Learning what a minibinder needs against a PemK-like, MazF-like toxin

The target is a PemK-like, MazF-like toxin from Nocardia, part of a type II toxin-antitoxin system; the chain shown may be one domain of it. The binder is a minibinder of 63 residues.

Target sequence: MKTFTTAKNVWLAVGQLWTDIYRDGTRVLLVTDFAEPTTDAKGRARCQVSYRVVVRDGAQTTSARVQRIDADRLADPKLYALVTDPKLLAWVRGVQA
Starting binder sequence: MILKEIFRKLREFRRLAKKNPQFRQLYRAFRRDGISLPGVPEPVQEVFLELLEVYIEEAKKQQ

Predicted complex (target, then binder):
């Protein structure tokens, strides 16, 4: 399992679901890959996180489009939250009640 | 039952997160969302437990 831990100790891994909170939770992102970490001009480790949008505006999507986000941005608690809500997890994974 | 297993696993994850701060935010999210589990069907509880077990195993590898 590919993983990356940010400088602020946020652990990211393939298979995680994240929802945006700065956009009223309109998307759920599925983490699919990590790029090779790099070092910025200030010596900080950087990592691009590959993801797919699996929920948009309350509806599941089958888009195959892979998008990328900086790991520090995905891990920013003002912008995104890890999905642990059991109803949302079950819904995205196709588990029927 | 599944709920007893889930709460046992949450206690284990709490101990692991105390030793490894990178999992503390994650533990708190699982604990918060675990409050609603008695009100949801068992297949939904199983999805939660499965994910919790993945994170427990990863936390053990980081010790």
């Amino acid at each position: 399992m590919k993983t990356f831990t940010t400088a602020k100790n946020v652990w990211l891994a393939v298979g995680q679901l994240w929802t945006d909170i700065y956009r009223d939770g309109t998307r759920v992102l599925l983490v699919t890959d990590f790029a090779e970490p790099t070092t910025d001009a200030k010596g900080r480790a950087r990592c691009q996180v590959s993801y797919r949008v699996v929920v948009r505006d309350g509806a599941q999507t089958t888009s195959a489009r892979v998008q990328r986000i900086d790991a520090d941005r995905l891990a920013d608690p003002k912008l995104y939250a890890l999905v642990t809500d059991p109803k949302l997890l079950a819904w995205v994974r196709g588990v029927q009640a | 039952m599944i709920l007893k297993e889930i709460f046992r696993k949450l206690r284990e994850f709490r101990r692991l997160a105390k030793k490894n701060p990178q999992f503390r935010q994650l533990y708190r999210a699982f604990r918060r969302d675990g409050i609603s589990l008695p009100g949801v069907p068992e297949p939904v509880q199983e999805v939660f437990l499965e994910l919790l077990e993945v994170y427990i195993e990863e936390a053990k590898k980081q010790q």

The site on the target combines strand residues (Thr5, Asn9, Val10, Trp11, Gly15, Gln16, Leu17, Ala81, Leu82), a loop (Val83, Thr84, Asp85), a helix (Pro86, Lys87, Leu89, Ala90, Arg93) and nearby loop residues, including Met1, Val95 and Ala97. It is largely apolar, with a few polar and charged groups among the greasy ones. The binder meets it with its helix 2, its helix 3 and the loop between them.

The structures are computer models, and whether each change helps or hurts binding is likewise a computed prediction that no experiment has checked. Each candidate is built from the reference, meaning the best design so far, and is compared with it. The starting binder is the first reference.

The first candidate carries V44T. Val44 sits on binder helix 3 and packs on target Pro86 and Ala90. Characterise the effect of V44T on predicted binding to the target.

Result: Predicted binding suffers badly, and the reference stays as it was. The model no longer settles on a reliable bound arrangement, so there are no new contacts to read. A likely reason is that threonine brings a polar hydroxyl to an apolar patch.

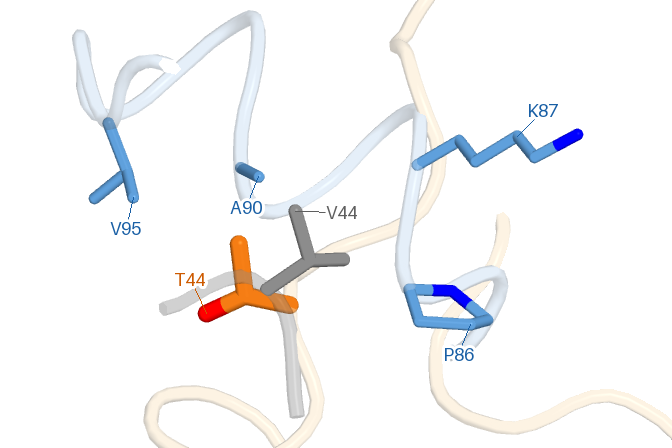
V44T laid onto the earlier design's pose, with the old side chain gray, the new one orange and target residues Pro86, Lys87, Ala90 and Val95 blue. The close-ups each come from a single predicted structure, whose polar contacts are dashed; a bond that most other predictions lack is treated as absent in the text.

This candidate combines P41L and E58K. Pro41, in the binder's loop, packs on target Ala97; Glu58, on helix 3, packs on target Met1 and Trp11. Choose one label for the pair: beneficial, detrimental or neutral.

Result: Detrimental, by prediction. The reference is kept. Again the bound pose is unreliable, so new contacts can't be described. E58K reverses a charge, which may matter, but the two mutations came together and the blame can't be divided.

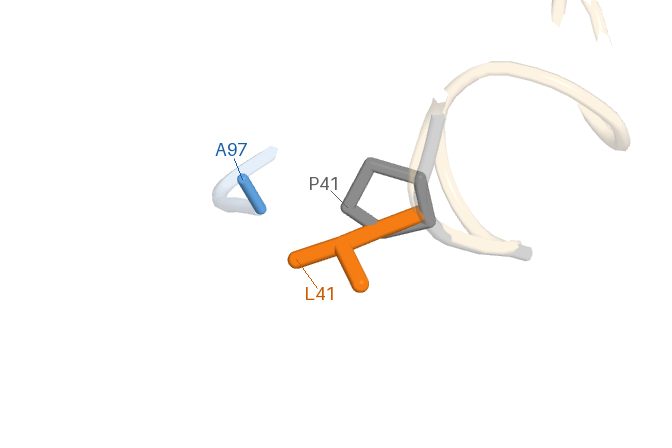
P41L laid onto the earlier design's pose, beside target Ala97.

Now consider L37F. Leu37, on binder helix 2, packs on target Pro86. Label the L37F variant as gain, loss or neutral with respect to predicted binding.

Result: Neutral, or close to it, so the reference does not change. Phe37 still packs on Pro86. Elsewhere, binder Gln22 moves from Thr5 to Val10, and Ala29 loses its backbone hydrogen bond to Thr84. Probably one apolar side chain simply does the work of another against the proline.

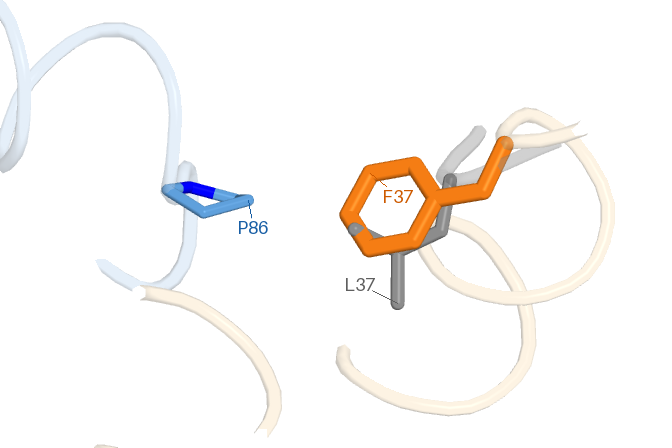
L37F beside target Pro86.

The next candidate pairs Q22K with L51Y. Gln22, on binder helix 2, hydrogen-bonds to and packs on target Thr5; Leu51, on helix 3, packs on target Leu89. Is the pair bad news for predicted binding?

Result: No, it's good news: the model predicts better binding, and this design becomes the reference. Lys22 packs on Thr5 and Trp11, while Tyr51 keeps Leu89 and also reaches Arg93. The larger tyrosine plausibly covers more of the target, though the gain belongs to the pair, not to either mutation alone.

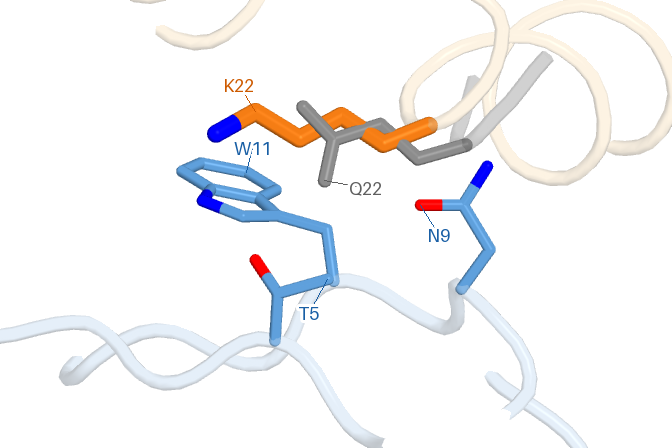
Q22K near target Thr5, Asn9 and Trp11.

From the new reference comes D33E with E50I. Asp33, on binder helix 2, hydrogen-bonds to target Thr84 and, through its side chain, to the backbone of Asp85. Glu50, on helix 3, forms a salt bridge with target Arg93. Is the pair tolerated without loss of predicted affinity?

Result: No, the predicted loss is large, and the reference stands. The bound pose becomes unreliable. E50I removes the negative charge that pairs with Arg93, and D33E lengthens an acid that already fits its partners; either could contribute.

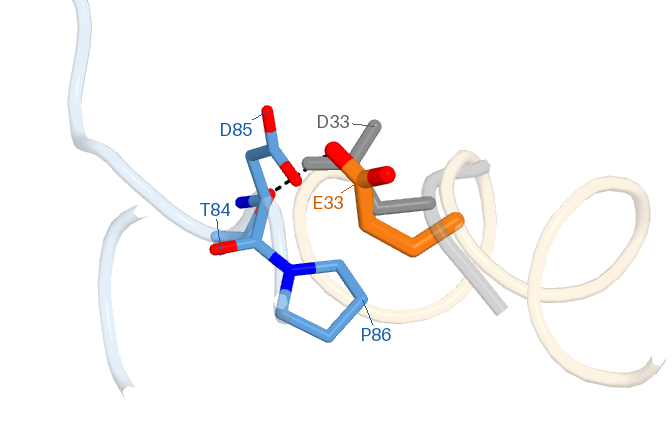
D33E near target Thr84, Asp85 and Pro86.

Here A29M is joined by E50H. Ala29, on binder helix 2, packs on target Thr84 and hydrogen-bonds to it through its own backbone; Glu50 still pairs with target Arg93. Does this double change make the modelled association less stable?

Result: Yes, it is predicted to become less stable, and the reference is retained. Met29 packs on Leu82 and Thr84, but the backbone hydrogen bond is gone, and His50 makes only slight contact with Arg93. Losing the salt bridge is one plausible cause; the larger side chain at 29 may be another.

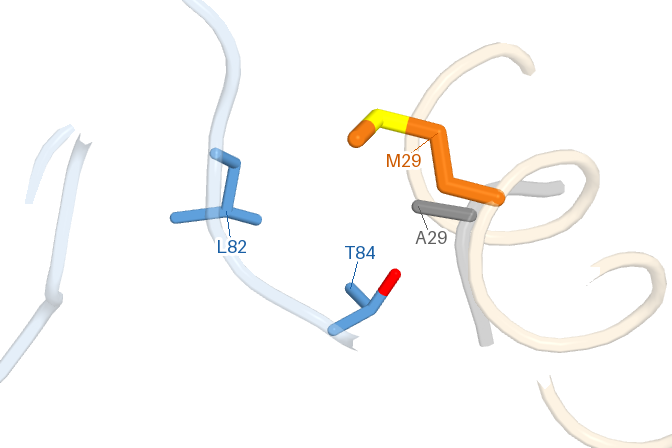
A29M near target Leu82 and Thr84.

This candidate brings S36Y and F48R. Ser36, on binder helix 2, only grazes target Pro86, while Phe48, on helix 3, packs on that same proline. Characterise the effect of the pair on predicted binding.

Result: Predicted binding suffers severely, so the reference remains. No dependable pose emerges. F48R puts a charge where an aromatic ring met an apolar residue, a likely problem, but S36Y may share the blame.

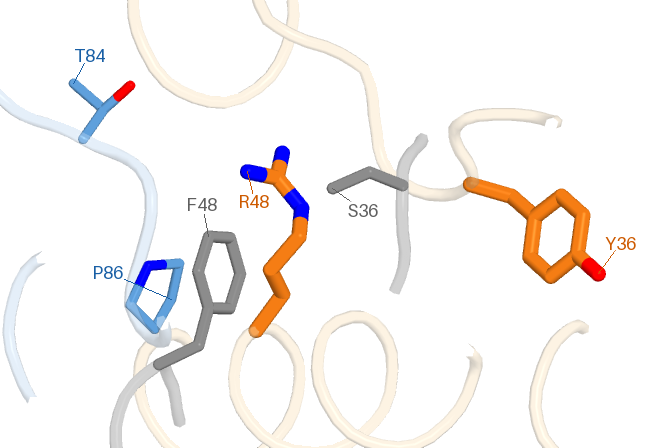
S36Y and F48R near target Thr84 and Pro86.

Now K22L and V40L are made together. Lys22, on binder helix 2, packs on target Thr5 and Trp11; Val40, in the loop, packs on target Lys87. Choose one label: beneficial, detrimental or neutral.

Result: Beneficial, by prediction, and the design is the new reference. Leu22 packs on Thr5, Asn9 and Trp11, and Leu40 reaches Pro86 as well as Lys87. Added apolar contact is a reasonable explanation, shared between the two.

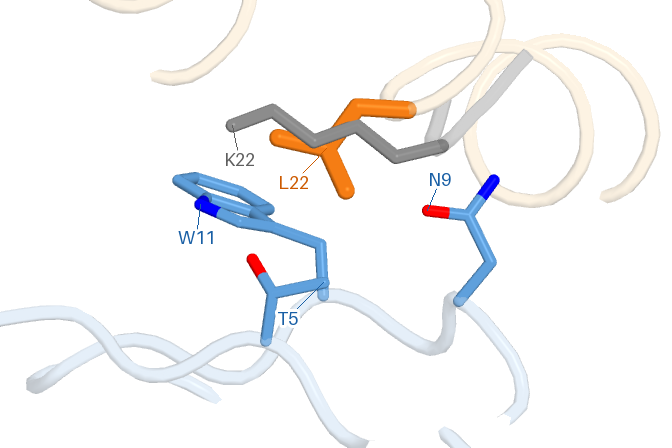
K22L near target Thr5, Asn9 and Trp11.

E58L comes alone. In the reference, Glu58 on binder helix 3 packs on target Trp11. Label this variant as gain, loss or neutral for predicted binding.

Result: Loss, and a large one in the prediction; the reference holds. Yet Leu58 packs on Met1, Thr3 and Trp11, more of the target than before. The contacts therefore don't explain the result. Loss of the negative charge is one possibility.

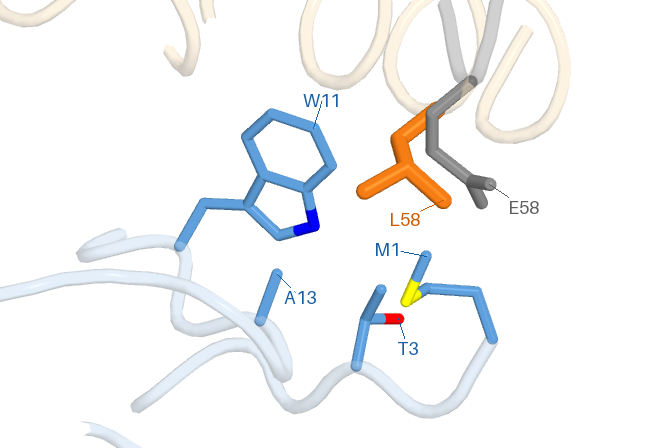
E58L near target Met1, Thr3, Trp11 and Ala13.

The same position is tested with E58F, again replacing the glutamate that packs on target Trp11. Is an aromatic ring here bad news for predicted binding?

Result: Yes, it's bad news: binding is predicted to be weaker, and the reference is unchanged. Phe58 packs on Thr3 and Trp11, so once more the contacts look adequate while the prediction worsens. The missing negative charge remains a possible reason, not a demonstrated one.

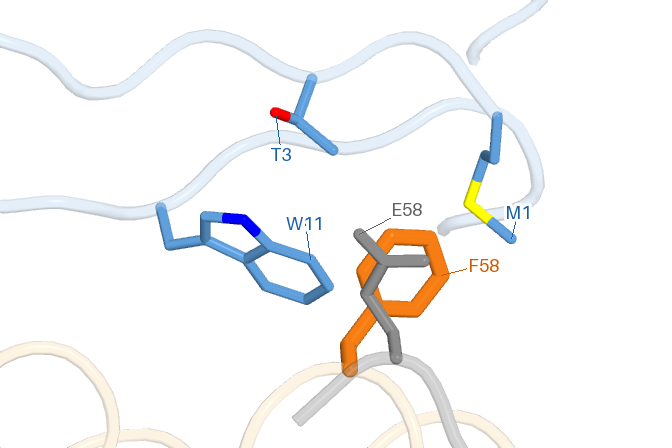
E58F near target Met1, Thr3 and Trp11.

F23I and S36M arrive together. Phe23, on binder helix 2, packs on target Trp11; Ser36 lightly touches target Pro86. Is the pair tolerated without loss of predicted affinity?

Result: No, affinity is predicted to fall, and the reference stays. Met36 now packs on Pro86, but Ile23 has no steady contact with the target, and Leu22 loses Thr5 and Trp11. New hydrogen bonds from Tyr51 and Tyr55 don't make up for this. Replacing an aromatic ring beside a tryptophan may be costly, though the mutations weren't separated.

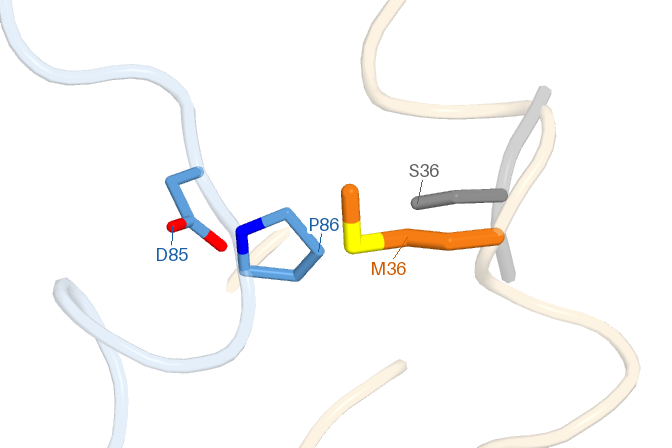
S36M near target Asp85 and Pro86.

V44E and E58I form the next candidate. Val44, on binder helix 3, packs on target Pro86, Ala90 and Ala97; Glu58 packs on target Trp11. Does the pair make the modelled association less stable?

Result: Yes, much less stable by prediction, and the reference is kept. The bound pose is unreliable. A charged side chain at 44 suits its apolar neighbours poorly, which is a likely factor, but E58I changes a second contact at the same time.

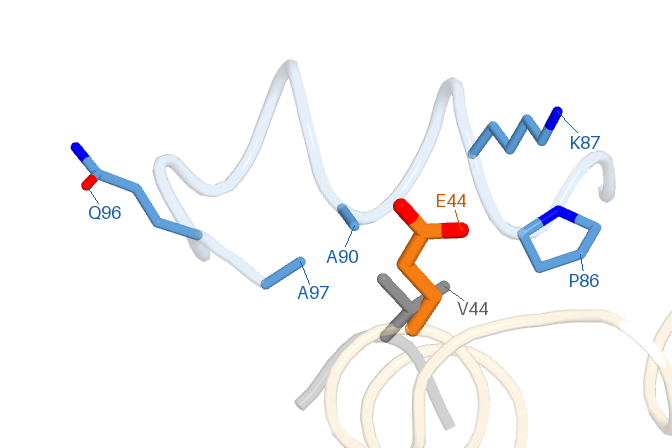
V44E near target Pro86, Lys87, Ala90, Gln96 and Ala97.

L26A is combined with V47N. Leu26, on binder helix 2, packs on target Trp11 and Leu82; Val47, on helix 3, packs on target Leu89, Ala90 and Val95. Characterise the effect on predicted binding.

Result: Predicted binding improves, and this design becomes the reference. Ala26 now hardly meets Leu82. The side chain of Asn47 hydrogen-bonds to the backbone of Leu89 and still packs on Val95, while Tyr51 and Tyr55 gain hydrogen bonds to Arg93 and Gln16. The polar asparagine probably helps by engaging a polar backbone group, but L26A may contribute too.

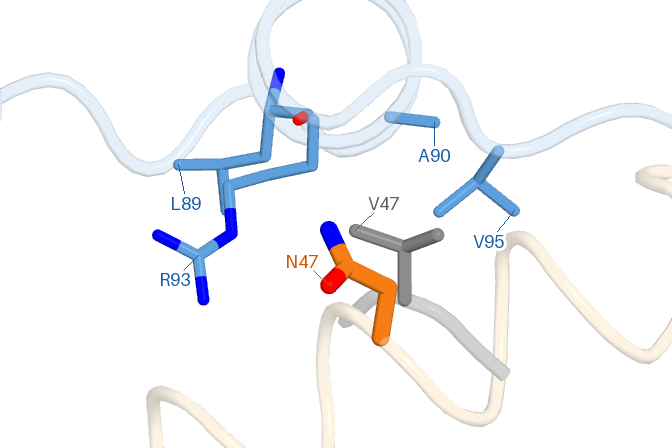
V47N near target Leu89, Ala90, Arg93 and Val95.

L22Q is a single mutation. Leu22, on binder helix 2, packs on target Thr5, Asn9, Val10 and Trp11. Glutamine was also the starting residue here, though its surroundings have since changed. Choose one label: beneficial, detrimental or neutral.

Result: Beneficial, by prediction, and the design becomes the reference. Gln22 hydrogen-bonds to and packs on Asn9, giving up the broader apolar contact. Asn47 gains a hydrogen bond to Arg93, while Phe23 loses Trp11. Pairing a polar side chain with polar Asn9 is a plausible reason.

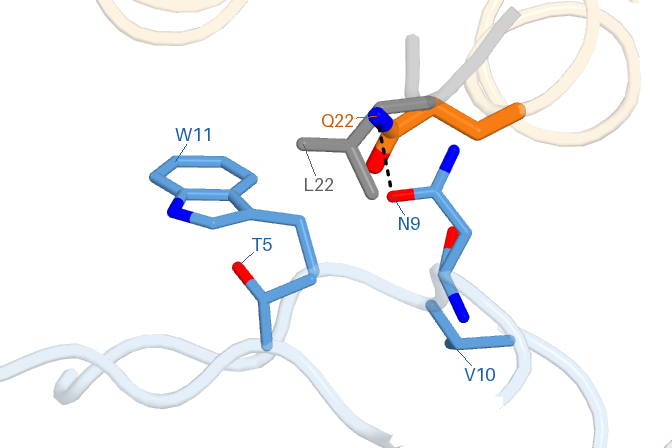
L22Q near target Thr5, Asn9, Val10 and Trp11.

F30P is tried next. Phe30 lies within binder helix 2 and packs on target Thr84. Label the variant as gain, loss or neutral for predicted binding.

Result: Loss, and a large one by prediction; the reference stands. No trustworthy pose is found. Proline is poorly suited to the middle of a helix, so the helix itself may be disturbed, along with the lost aromatic contact.

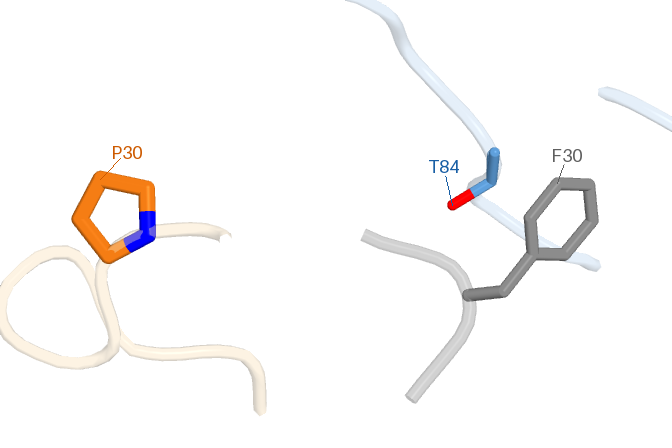
F30P laid onto the earlier design's pose, beside target Thr84.

S36E places an acid on binder helix 2, where Ser36 only grazes target Pro86. Is it bad news for predicted binding?

Result: Neither good nor bad: predicted binding is about the same, and the reference is not replaced. Glu36 lies near target Asp85, which has the same charge, and the salt bridge between Glu50 and Arg93 is lost. Gln22 trades Asn9 for Val10 and Trp11, and Phe23 regains Trp11. These shifts may offset one another.

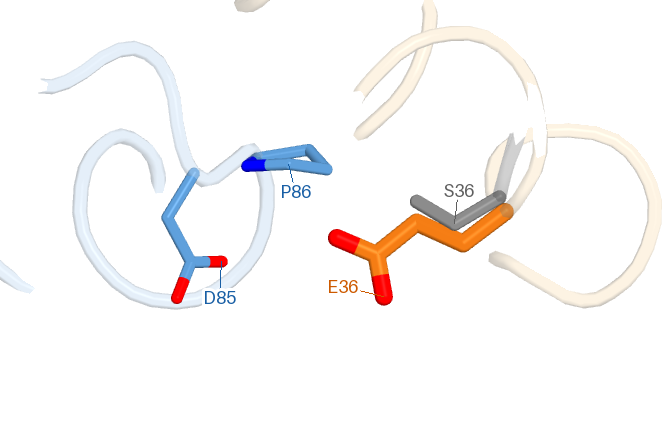
S36E near target Asp85 and Pro86.

F30W returns to Phe30, the helix 2 residue that packs on target Thr84. Is a larger aromatic side chain tolerated without loss of predicted affinity?

Result: No, the predicted loss is large, and the reference remains. The pose is unreliable. Tryptophan keeps the aromatic character, so size is the likelier difficulty.

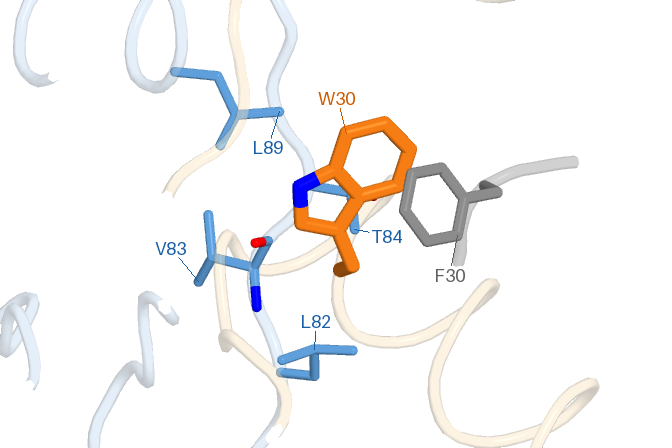
F30W laid onto the earlier design's pose, near target Leu82, Val83, Thr84 and Leu89.

The overall best is therefore the design that gained L22Q, and it is predicted to bind far better than the starting binder. It differs from the start by L26A, V40L, V47N and L51Y; position 22 is glutamine again.

Final binder sequence: MILKEIFRKLREFRRLAKKNPQFRQAYRAFRRDGISLPGLPEPVQENFLEYLEVYIEEAKKQQ

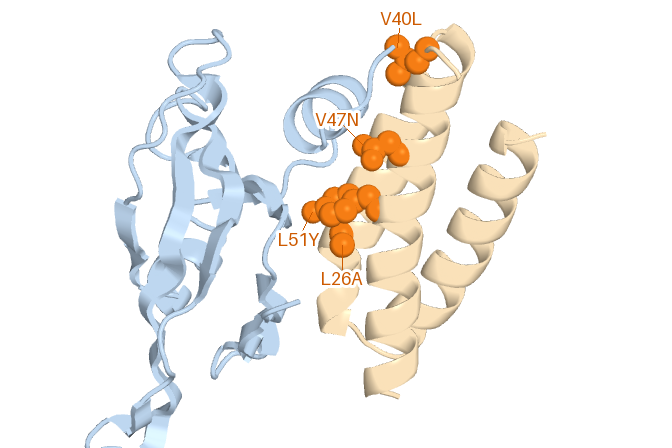
The whole final complex, with the target pale blue, the binder pale orange and the side chains that differ from the start shown as orange spheres.

What does this target want from a binder? Around target Pro86 and Ala90, the predictions favor apolar side chains. Val44 is the clearest case: threonine alone is heavily penalised, and glutamate fares badly in a pair. Position 37 accepts leucine or phenylalanine equally, and Phe48 is best left aromatic, although arginine there was tested only alongside S36Y.

Near target Thr84, the predictions favor keeping Phe30, since both proline and tryptophan lose heavily. Asp33, with its hydrogen bonds to Thr84 and the Asp85 backbone, and small Ala29 also look worth keeping, but their replacements were never tested alone. The same doubt applies to Glu50, whose negative charge suits target Arg93: both replacements fell in pairs, and the neutral S36E model loses that salt bridge.

Polar side chains are favored where they find polar partners. Asn47 reaches the Leu89 backbone and Arg93, and Gln22 reaches Asn9. Position 22 is adaptable, however, as lysine and leucine each appeared in improved pairs. Tyr51 and Leu40 also came in with improved pairs, so their separate value is unproven.

Beside target Trp11, keep Glu58: leucine and phenylalanine each lose on their own, despite ample contact. That is the wider caution here. Touching more of the target does not guarantee a better prediction, and the patterns to avoid are polar groups against the Pro86 and Ala90 patch, proline within a helix, and oversized side chains where the fit is already close.